The target is a response regulator from Actinomycetota.

Target sequence: MTARAETAAKTVLICEDDSNLRTLVRLALGEEGYRFFEAPDGPSGLALAWRTHPDLIVLDLMLPGQSGLDVLRELRRAREFAGTPVIVISAWSHSDEEAIDAGADRFVAKPFDPDELRDAALAVLEDDRVPE

Starting nanobody, numbered sequentially along the chain: EVQLLESGGGLVQPGGSLRLSCAASGFTSSNDLMSWVRQAPGKGPEWVSGIELSNGSTYYADSVKGRFTISRDNSKNTLYLQMNSLRAEDTAVYYCAKYSFDGDGGILSSYRGQGTLVTVSS

Here is the predicted structure of the unmutated complex.
Amino acid sequence: MTARAETAAKTVLICEDDSNLRTLVRLALGEEGYRFFEAPDGPSGLALAWRTHPDLIVLDLMLPGQSGLDVLRELRRAREFAGTPVIVISAWSHSDEEAIDAGADRFVAKPFDPDELRDAALAVLEDDRVPE
Amino acid sequence: EVQLLESGGGLVQPGGSLRLSCAASGFTSSNDLMSWVRQAPGKGPEWVSGIELSNGSTYYADSVKGRFTISRDNSKNTLYLQMNSLRAEDTAVYYCAKYSFDGDGGILSSYRGQGTLVTVSS
């Protein structure tokens, strides 16, 4: 794997099937100078995660034809992504406990406040404290 | 025109082995990633494994790591998935997928074949 320069912008993978919503996520996070990768479904999101090793994953649970929770569980089974921050976005409020149990770092309900999403991303990326 | 044709599926008992093939026609780029994706009845698509065409690096979903091996033929344009120690939960339609990427690492295009059915049952 080609190592990334540590001085490069942090990278964000957006796994979301709705292109308008992917654009809204990019705009909400746009002031921070992140580099974005975008995937419209779970399998392409996992493929791109393995290729790019993103610093943050924004994951919609309501992906077409599959559960976003299954994507999240697969990410957490891989040691390579055990420490990668994942922010879950979803319209279904009852899924927040399942998302956290599956290993999400934050849950953001749709429709989301852009400031809420930006603050969540800043918190998980800026706070490098691992419990220990 | 890129075309992907999967073959080698069938009925197999738990613990058995099977090898899937994917014949690719059309051109590949050194930036392409080839993958296997499966879809079990009533479930969404699940990424299984991938191989970088540029350097041969391989990746596996945790559920198949140690049991499945992705590889390619030296004569090129043929991808394989060797599946060992098969379990009932491996039952699915298996698709070969190819992702092409732009210079910034975003997905430029993707292709998927018709799939081949693997059934693992007593």

All structures and binding effects described here were predicted by computation, and none was measured.

## Step 1: Tyr99 and Gly106

With glutamate in place of Tyr99 and alanine in place of Gly106, both in CDR3, the binder came out behind the starting design in the prediction. Tyr99 had rested against the target's helical residues Ser44 and Ala47, while Gly106 had no lasting contact. The variant could not be placed reliably; losing the aromatic ring is a plausible but unproven cause.

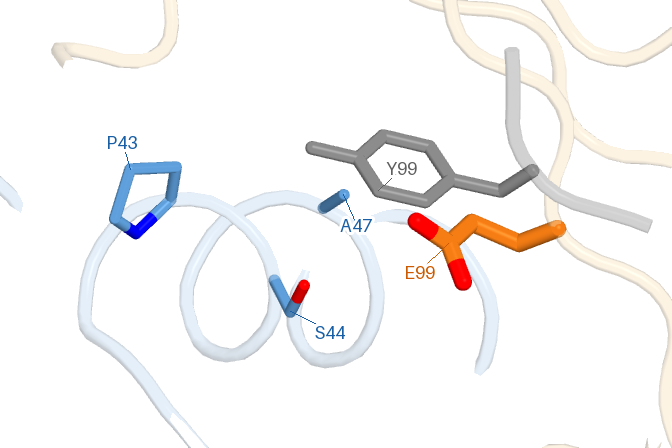
Glutamate in place of binder Tyr99, with the old side chain gray, the new one orange, and target Pro43, Ser44 and Ala47 blue. Dashes in these pictures mark polar contacts in a single prediction; only those that persist from model to model count as bonds in the text.

## Step 2: Phe101 and Gly105

Glutamate in place of Phe101 and methionine in place of Gly105, again in CDR3, were together predicted to be harmful. Phe101 had lain against target Leu48 and Arg51, and Gly105 had grazed target Phe37 and Leu48. No dependable binding mode emerged, perhaps because hydrophobic contact was lost or the loop became crowded.

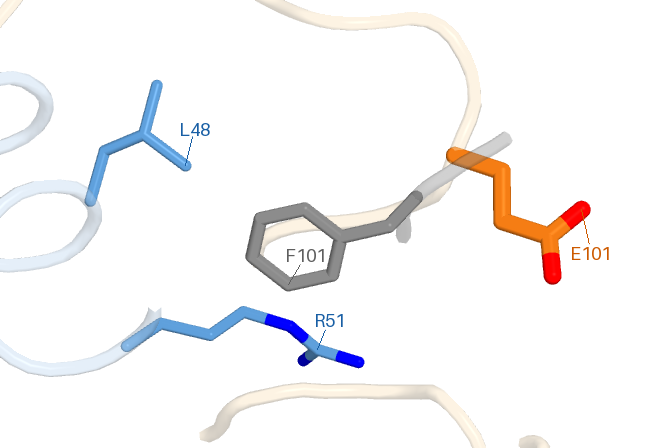
Glutamate in place of binder Phe101, overlaid on the earlier pose beside target Leu48 and Arg51.

## Step 3: Leu33 and Gly106

The modelled interface improved with glycine in place of Leu33 in CDR1 and serine in place of Gly106 in CDR3. Position 33 gave up its contact with target Ala47, and framework Pro45 left target Pro43. Ser106, however, began to brush the target strand at Phe36, Phe37 and Glu38. Both mutations were carried forward, their separate effects unresolved.

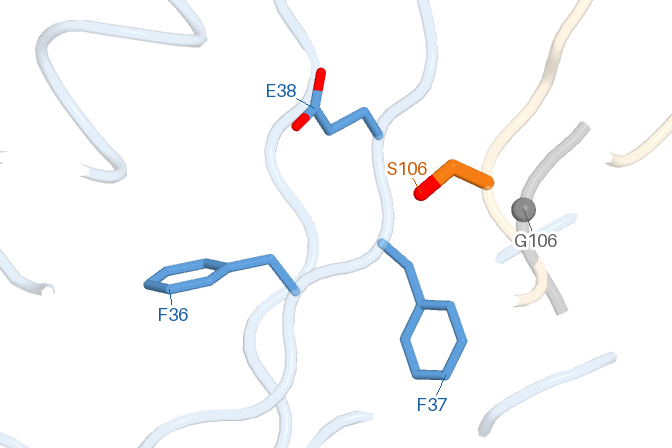
Serine in place of binder Gly106, with target Phe36, Phe37 and Glu38.

## Step 4: Glu52 and Tyr99

Leucine in place of Glu52 in CDR2, with histidine in place of Tyr99 in CDR3, came out far behind the best design so far in the prediction. Glu52 had formed a salt bridge with target Arg51, which leucine cannot do, and Tyr99 had covered target Ser44 and Ala47. The variant's placement was uncertain, and either mutation could have been responsible.

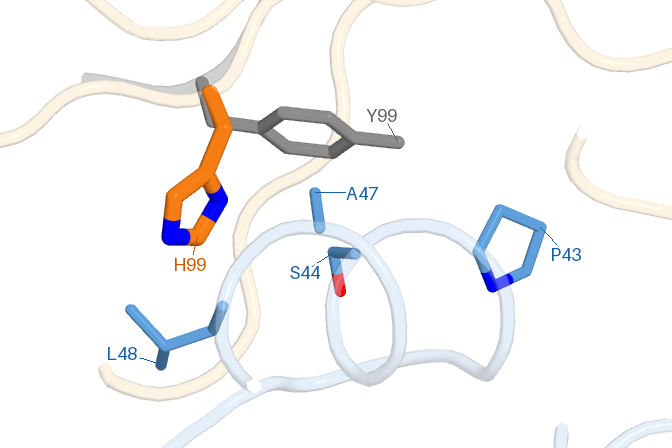
Histidine in place of binder Tyr99, overlaid on the earlier pose with target Pro43, Ser44, Ala47 and Leu48.

## Step 5: Asp104

Methionine in place of Asp104 in CDR3 was predicted to destabilize the complex greatly. The aspartate had only skimmed target Arg35 and Phe37, yet without it the binder had no well-defined position. Such light contacts do not explain the loss, although attraction to the arginine or an influence on loop shape might.

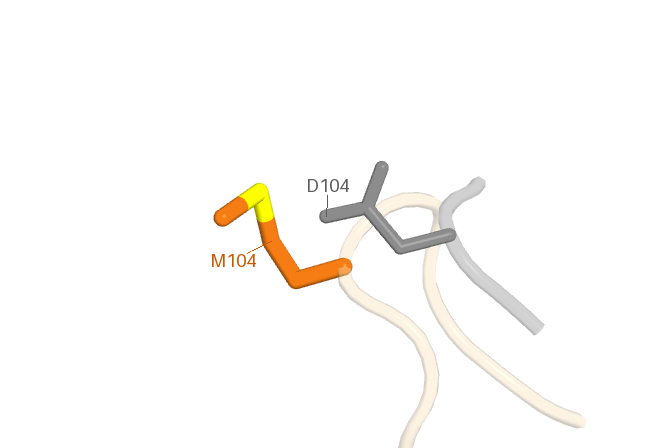
Methionine in place of binder Asp104, overlaid on the earlier pose, with no target residue near enough to draw.

## Step 6: Ile107

The modelled interaction got weaker with arginine in place of Ile107. This CDR3 isoleucine had made a backbone-to-backbone hydrogen bond with target Glu38 and nestled against target Pro40, Ser44 and Leu48. The variant gave no trustworthy arrangement, and a long, charged side chain probably suited this largely nonpolar patch poorly.

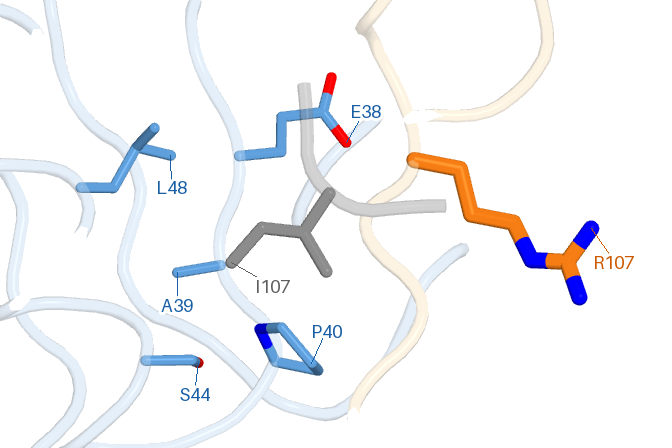
Arginine in place of binder Ile107, overlaid on the earlier pose with target Glu38, Ala39, Pro40, Ser44 and Leu48.

## Step 7: Thr28

Isoleucine in place of Thr28 in CDR1 came out far ahead in the prediction and was kept. Neither residue made sustained contact with the target, and elsewhere binder Ile107 lost its contact with target Leu48. The contacts therefore leave this large gain unexplained, though an indirect effect on CDR1 conformation is possible.

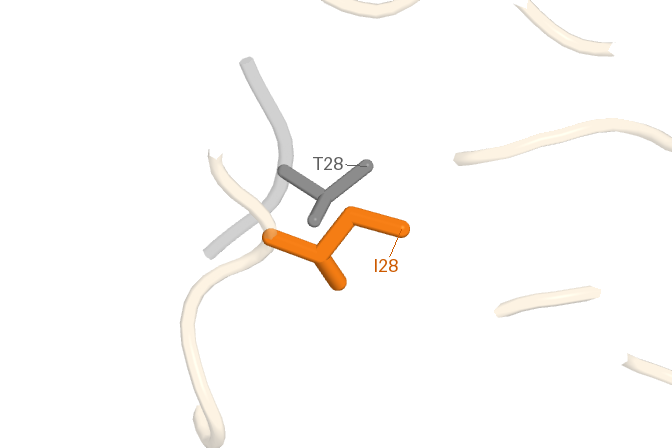
Isoleucine in place of binder Thr28, with no target residue close enough to show.

## Step 8: Ile107

Valine in place of Ile107 in CDR3 was predicted to be harmful. The backbone hydrogen bond to target Glu38 and the contact with target Pro40 survived, while contacts with target Ala39 and Ser44 were exchanged for Leu48. Valine is branched like isoleucine but one carbon smaller, so it may have filled the site less completely.

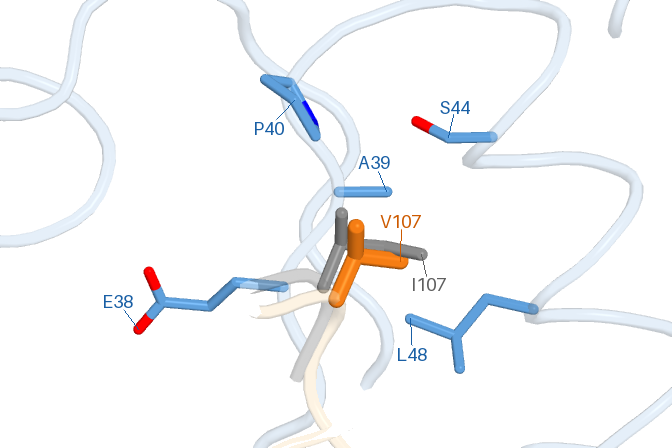
Valine in place of binder Ile107, among target Glu38, Ala39, Pro40, Ser44 and Leu48.

## Step 9: Ser100 and Ile107

With aspartate in place of Ser100 and valine in place of Ile107, both in CDR3, the modelled interface deteriorated sharply. Position 100 had no persistent target contact in either form, and this time valine retained all of isoleucine's partners. The loss was larger than with valine alone, which suggests a cost from the aspartate that the contacts do not reveal.

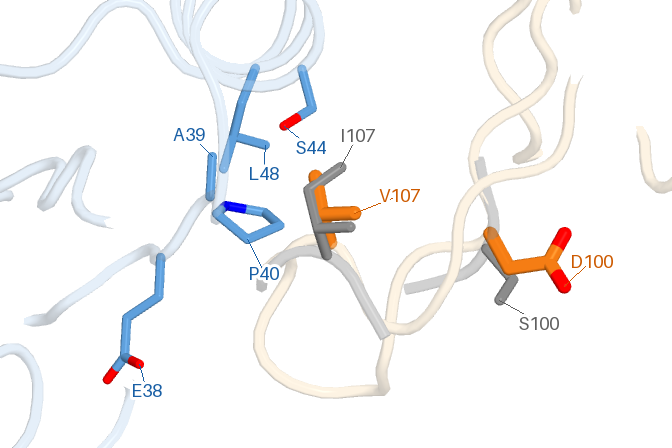
Valine in place of binder Ile107 and aspartate in place of Ser100, with target Glu38, Ala39, Pro40, Ser44 and Leu48.

## Step 10: Gly33

Leucine in place of Gly33, restoring the starting CDR1 residue, was predicted to stabilize the complex and was retained. Glycine had lightly touched target Arg51, whereas leucine just reached target Ala47, possibly adding some nonpolar cover to the helix. Binder Pro45 lost contact with target Gly65, and binder Asp62 lost its backbone hydrogen bond to target Glu74. In hindsight, the gain in step 3 may have come despite the glycine.

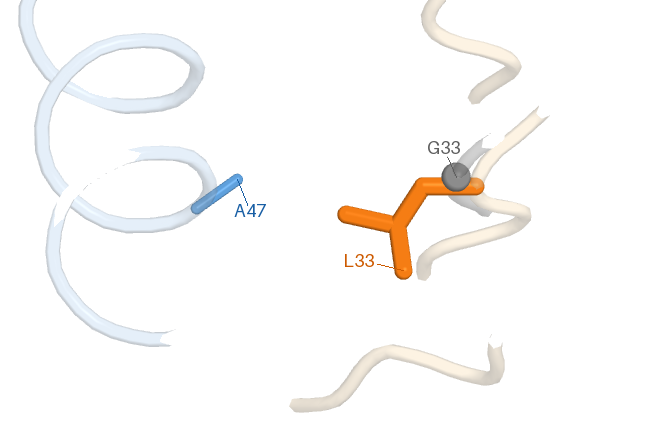
Leucine in place of binder Gly33, beside target Ala47.

## Step 11: Ile107 and Ser110

Valine in place of Ile107 and aspartate in place of Ser110, both in CDR3, came out behind the best design so far in the prediction. Valine preserved the existing contacts. Ser110 had not engaged the target consistently, but Asp110 brought a negative charge near target Asp41. Repulsion is plausible, although valine alone had already been unfavorable.

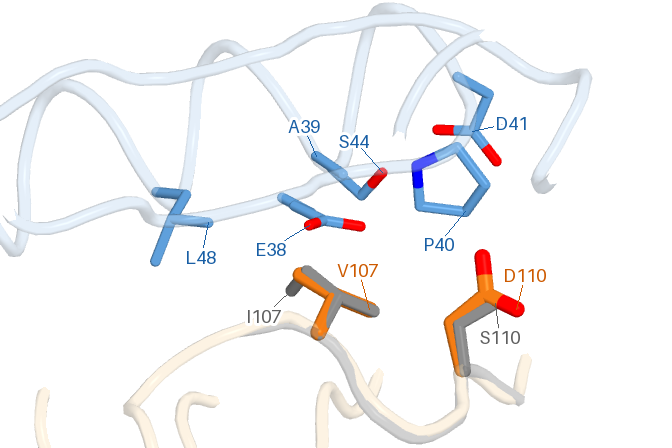
Valine in place of binder Ile107 and aspartate in place of Ser110, with target Glu38, Ala39, Pro40, Asp41, Ser44 and Leu48.

## Step 12: Glu52

The modelled interaction got much weaker with leucine in place of Glu52 as the only mutation. The CDR2 glutamate had both leaned on target Arg51 and formed a salt bridge with it, and the leucine variant could not be positioned with confidence. This points to a need for negative charge here, and the same mutation could have accounted for step 4.

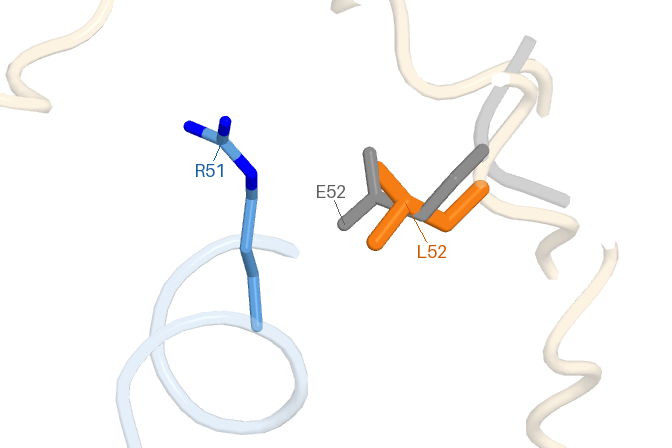
Leucine in place of binder Glu52, beside target Arg51.

## Step 13: Ser106

Threonine in place of Ser106 in CDR3 was predicted to be very harmful. By this stage the serine sat against target Glu38 and hydrogen-bonded to its backbone. Threonine kept the contact but lost the bond, perhaps because its extra methyl group turned the hydroxyl away. New contacts of binder Pro45 with target Gly65 and binder Ile107 with target Leu48 did not compensate.

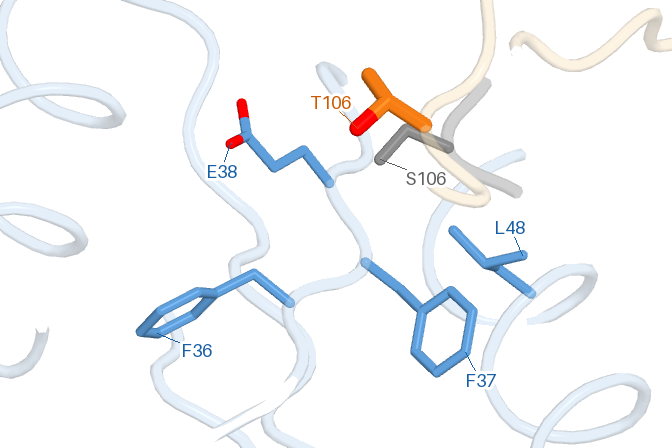
Threonine in place of binder Ser106, with target Phe36, Phe37, Glu38 and Leu48.

## Step 14: Asn31 and Glu52

Aspartate in place of both Asn31 in CDR1 and Glu52 in CDR2 was predicted to be helpful, and the pair was carried forward. Position 31 kept its backbone hydrogen bond to target Arg51, and the shorter Asp52 kept the salt bridge without lying against the arginine. That arginine also gained a backbone hydrogen bond with binder Asp32 and a contact with binder Leu33.

Elsewhere, binder Glu46 no longer sat near the like charge of target Glu74, binder Pro45 shifted from target Pro43 to Gly65, and binder Ile107 left target Ala39. A closer, more acidic setting for the arginine may explain the gain, but neither mutation can be credited alone.

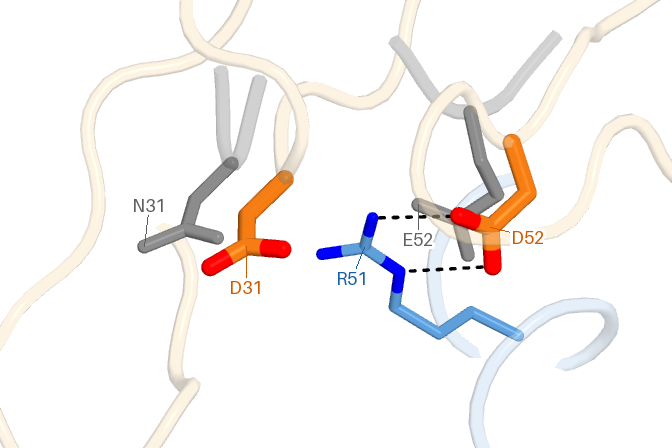
Aspartates in place of binder Glu52 and Asn31, with target Arg51.

## Step 15: Tyr99 and Ser106

Histidine in place of Tyr99 and glycine in place of Ser106, both in CDR3, were predicted to destabilize the complex severely. His99 and binder Ser110 gained hydrogen bonds to target Ser44, but the smaller ring no longer reached target Ala47. Gly106 lacked the hydroxyl that had bonded to target Glu38 and scarcely met that residue. Binder Asp32 also lost its bond to target Arg51, and binder Ile107 its contact with target Ser44. The new polar contacts apparently could not offset these losses.

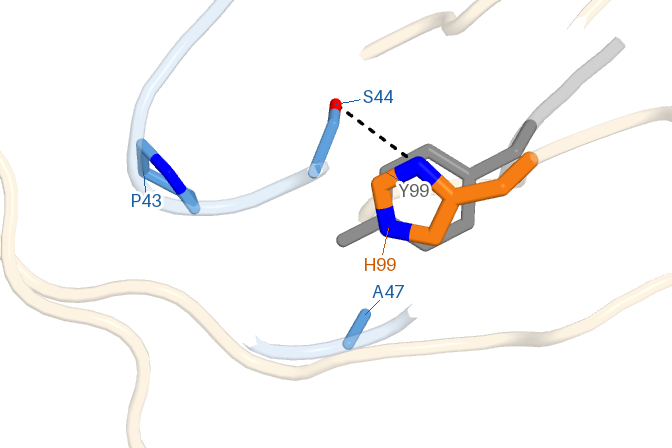
Histidine in place of binder Tyr99, with target Pro43, Ser44 and Ala47.

## Step 16: Tyr59 and Ile107

Phenylalanine in place of Tyr59 in CDR2, with tryptophan in place of Ile107 in CDR3, came out far behind in the prediction. Phe59 still met target Trp50, but Trp107 retained only target Pro40. Binder positions 106 and 107 both lost their hydrogen bonds to target Glu38, as did binder Asp32 to target Arg51. The bulky tryptophan may have pried CDR3 off the strand, though its effect was not isolated.

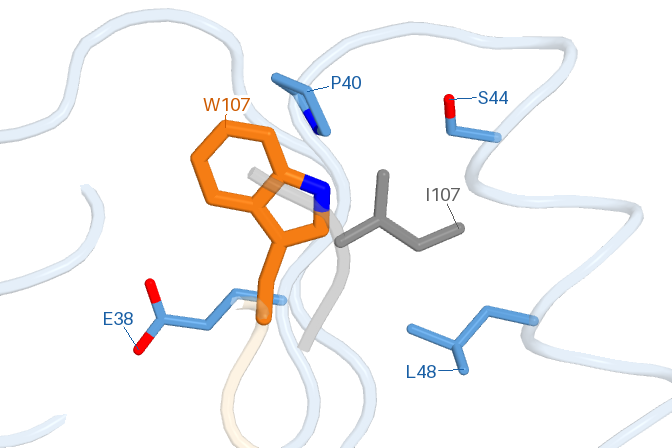
Tryptophan in place of binder Ile107, with target Glu38, Pro40, Ser44 and Leu48.

## Step 17: Tyr59

The modelled interface deteriorated greatly with methionine in place of Tyr59 in CDR2. Methionine still touched target Trp50, but a flexible chain may match that flat ring less well than tyrosine did. Binder Pro45 moved from target Gly65 to Pro43 and Gln66, binder Trp47 left target Pro43, and binder Asp32 lost its bond to target Arg51, suggesting a wider shift in fit.

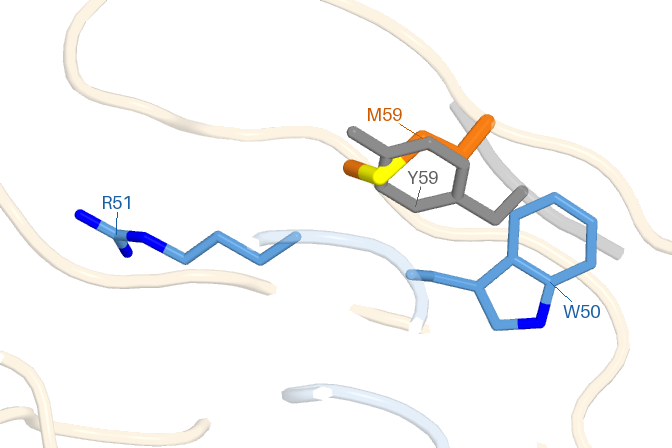
Methionine in place of binder Tyr59, beside target Trp50 and Arg51.

## Step 18: Asp52 and Ile107

With glutamate in place of Asp52 in CDR2 and valine in place of Ile107 in CDR3, the modelled interaction got far weaker. The salt bridge to target Arg51 persisted, but binder Asp32 and Leu33 both lost their hold on that arginine. Valine kept isoleucine's contacts and added target Ala39. The longer acid may have held the arginine away from CDR1, although valine probably contributed to the loss too.

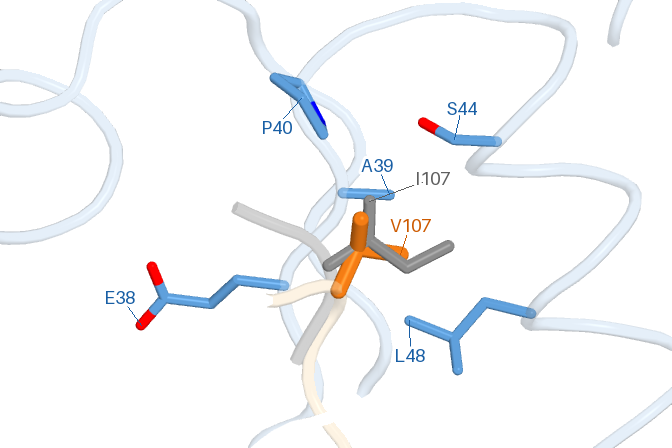
Valine in place of binder Ile107, with target Glu38, Ala39, Pro40, Ser44 and Leu48.

## What the predictions favor

The best design overall came from step 14 and was far ahead of the start in the prediction. It carried isoleucine in place of Thr28, aspartate in place of Asn31 and Glu52, and serine in place of Gly106, and its interface was modelled with confidence.

Final sequence: EVQLLESGGGLVQPGGSLRLSCAASGFISSDDLMSWVRQAPGKGPEWVSGIDLSNGSTYYADSVKGRFTISRDNSKNTLYLQMNSLRAEDTAVYYCAKYSFDGDGSILSSYRGQGTLVTVSS

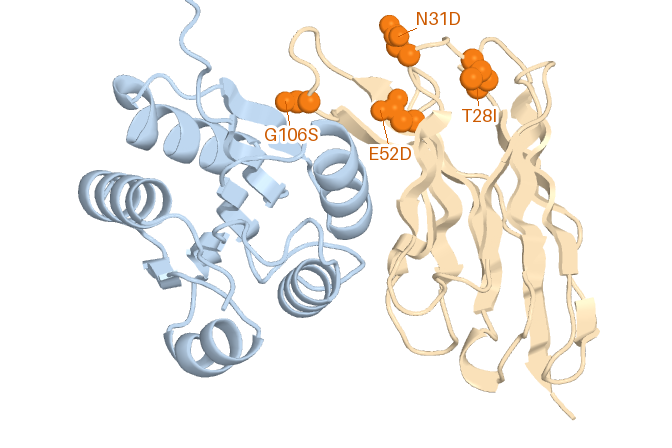
The whole final complex, with the target pale blue, the binder pale orange and side chains that differ from the start as orange spheres.

Along the target's helix, the predictions favored an acid at binder position 52 to pair with target Arg51, ideally aspartate together with Asp31, while the CDR1 backbone bonded to the same arginine. They also favored Leu33 over target Ala47, Tyr59 against target Trp50, and Tyr99 over target Ser44 and Ala47, although Tyr99 was only changed alongside other residues. Framework Val37, Pro45, Trp47 and Asp62 extended the interface but were never varied.

At the target's strand, the preference was for serine at binder position 106 and isoleucine at 107, both hydrogen-bonded to the backbone of target Glu38, with the isoleucine fitted against target Pro40, Ser44 and Leu48. Binder Ile28 and Asp104 were strongly favored despite little or no direct contact.

The predictions argued against leucine at binder position 52, methionine at 59 or 104, arginine at 107 and, less certainly, tryptophan at 107 or added acids in CDR3. Even threonine at 106 and valine at 107 were disfavored, so this part of the target appears to call for a close match in side-chain size as well as chemistry.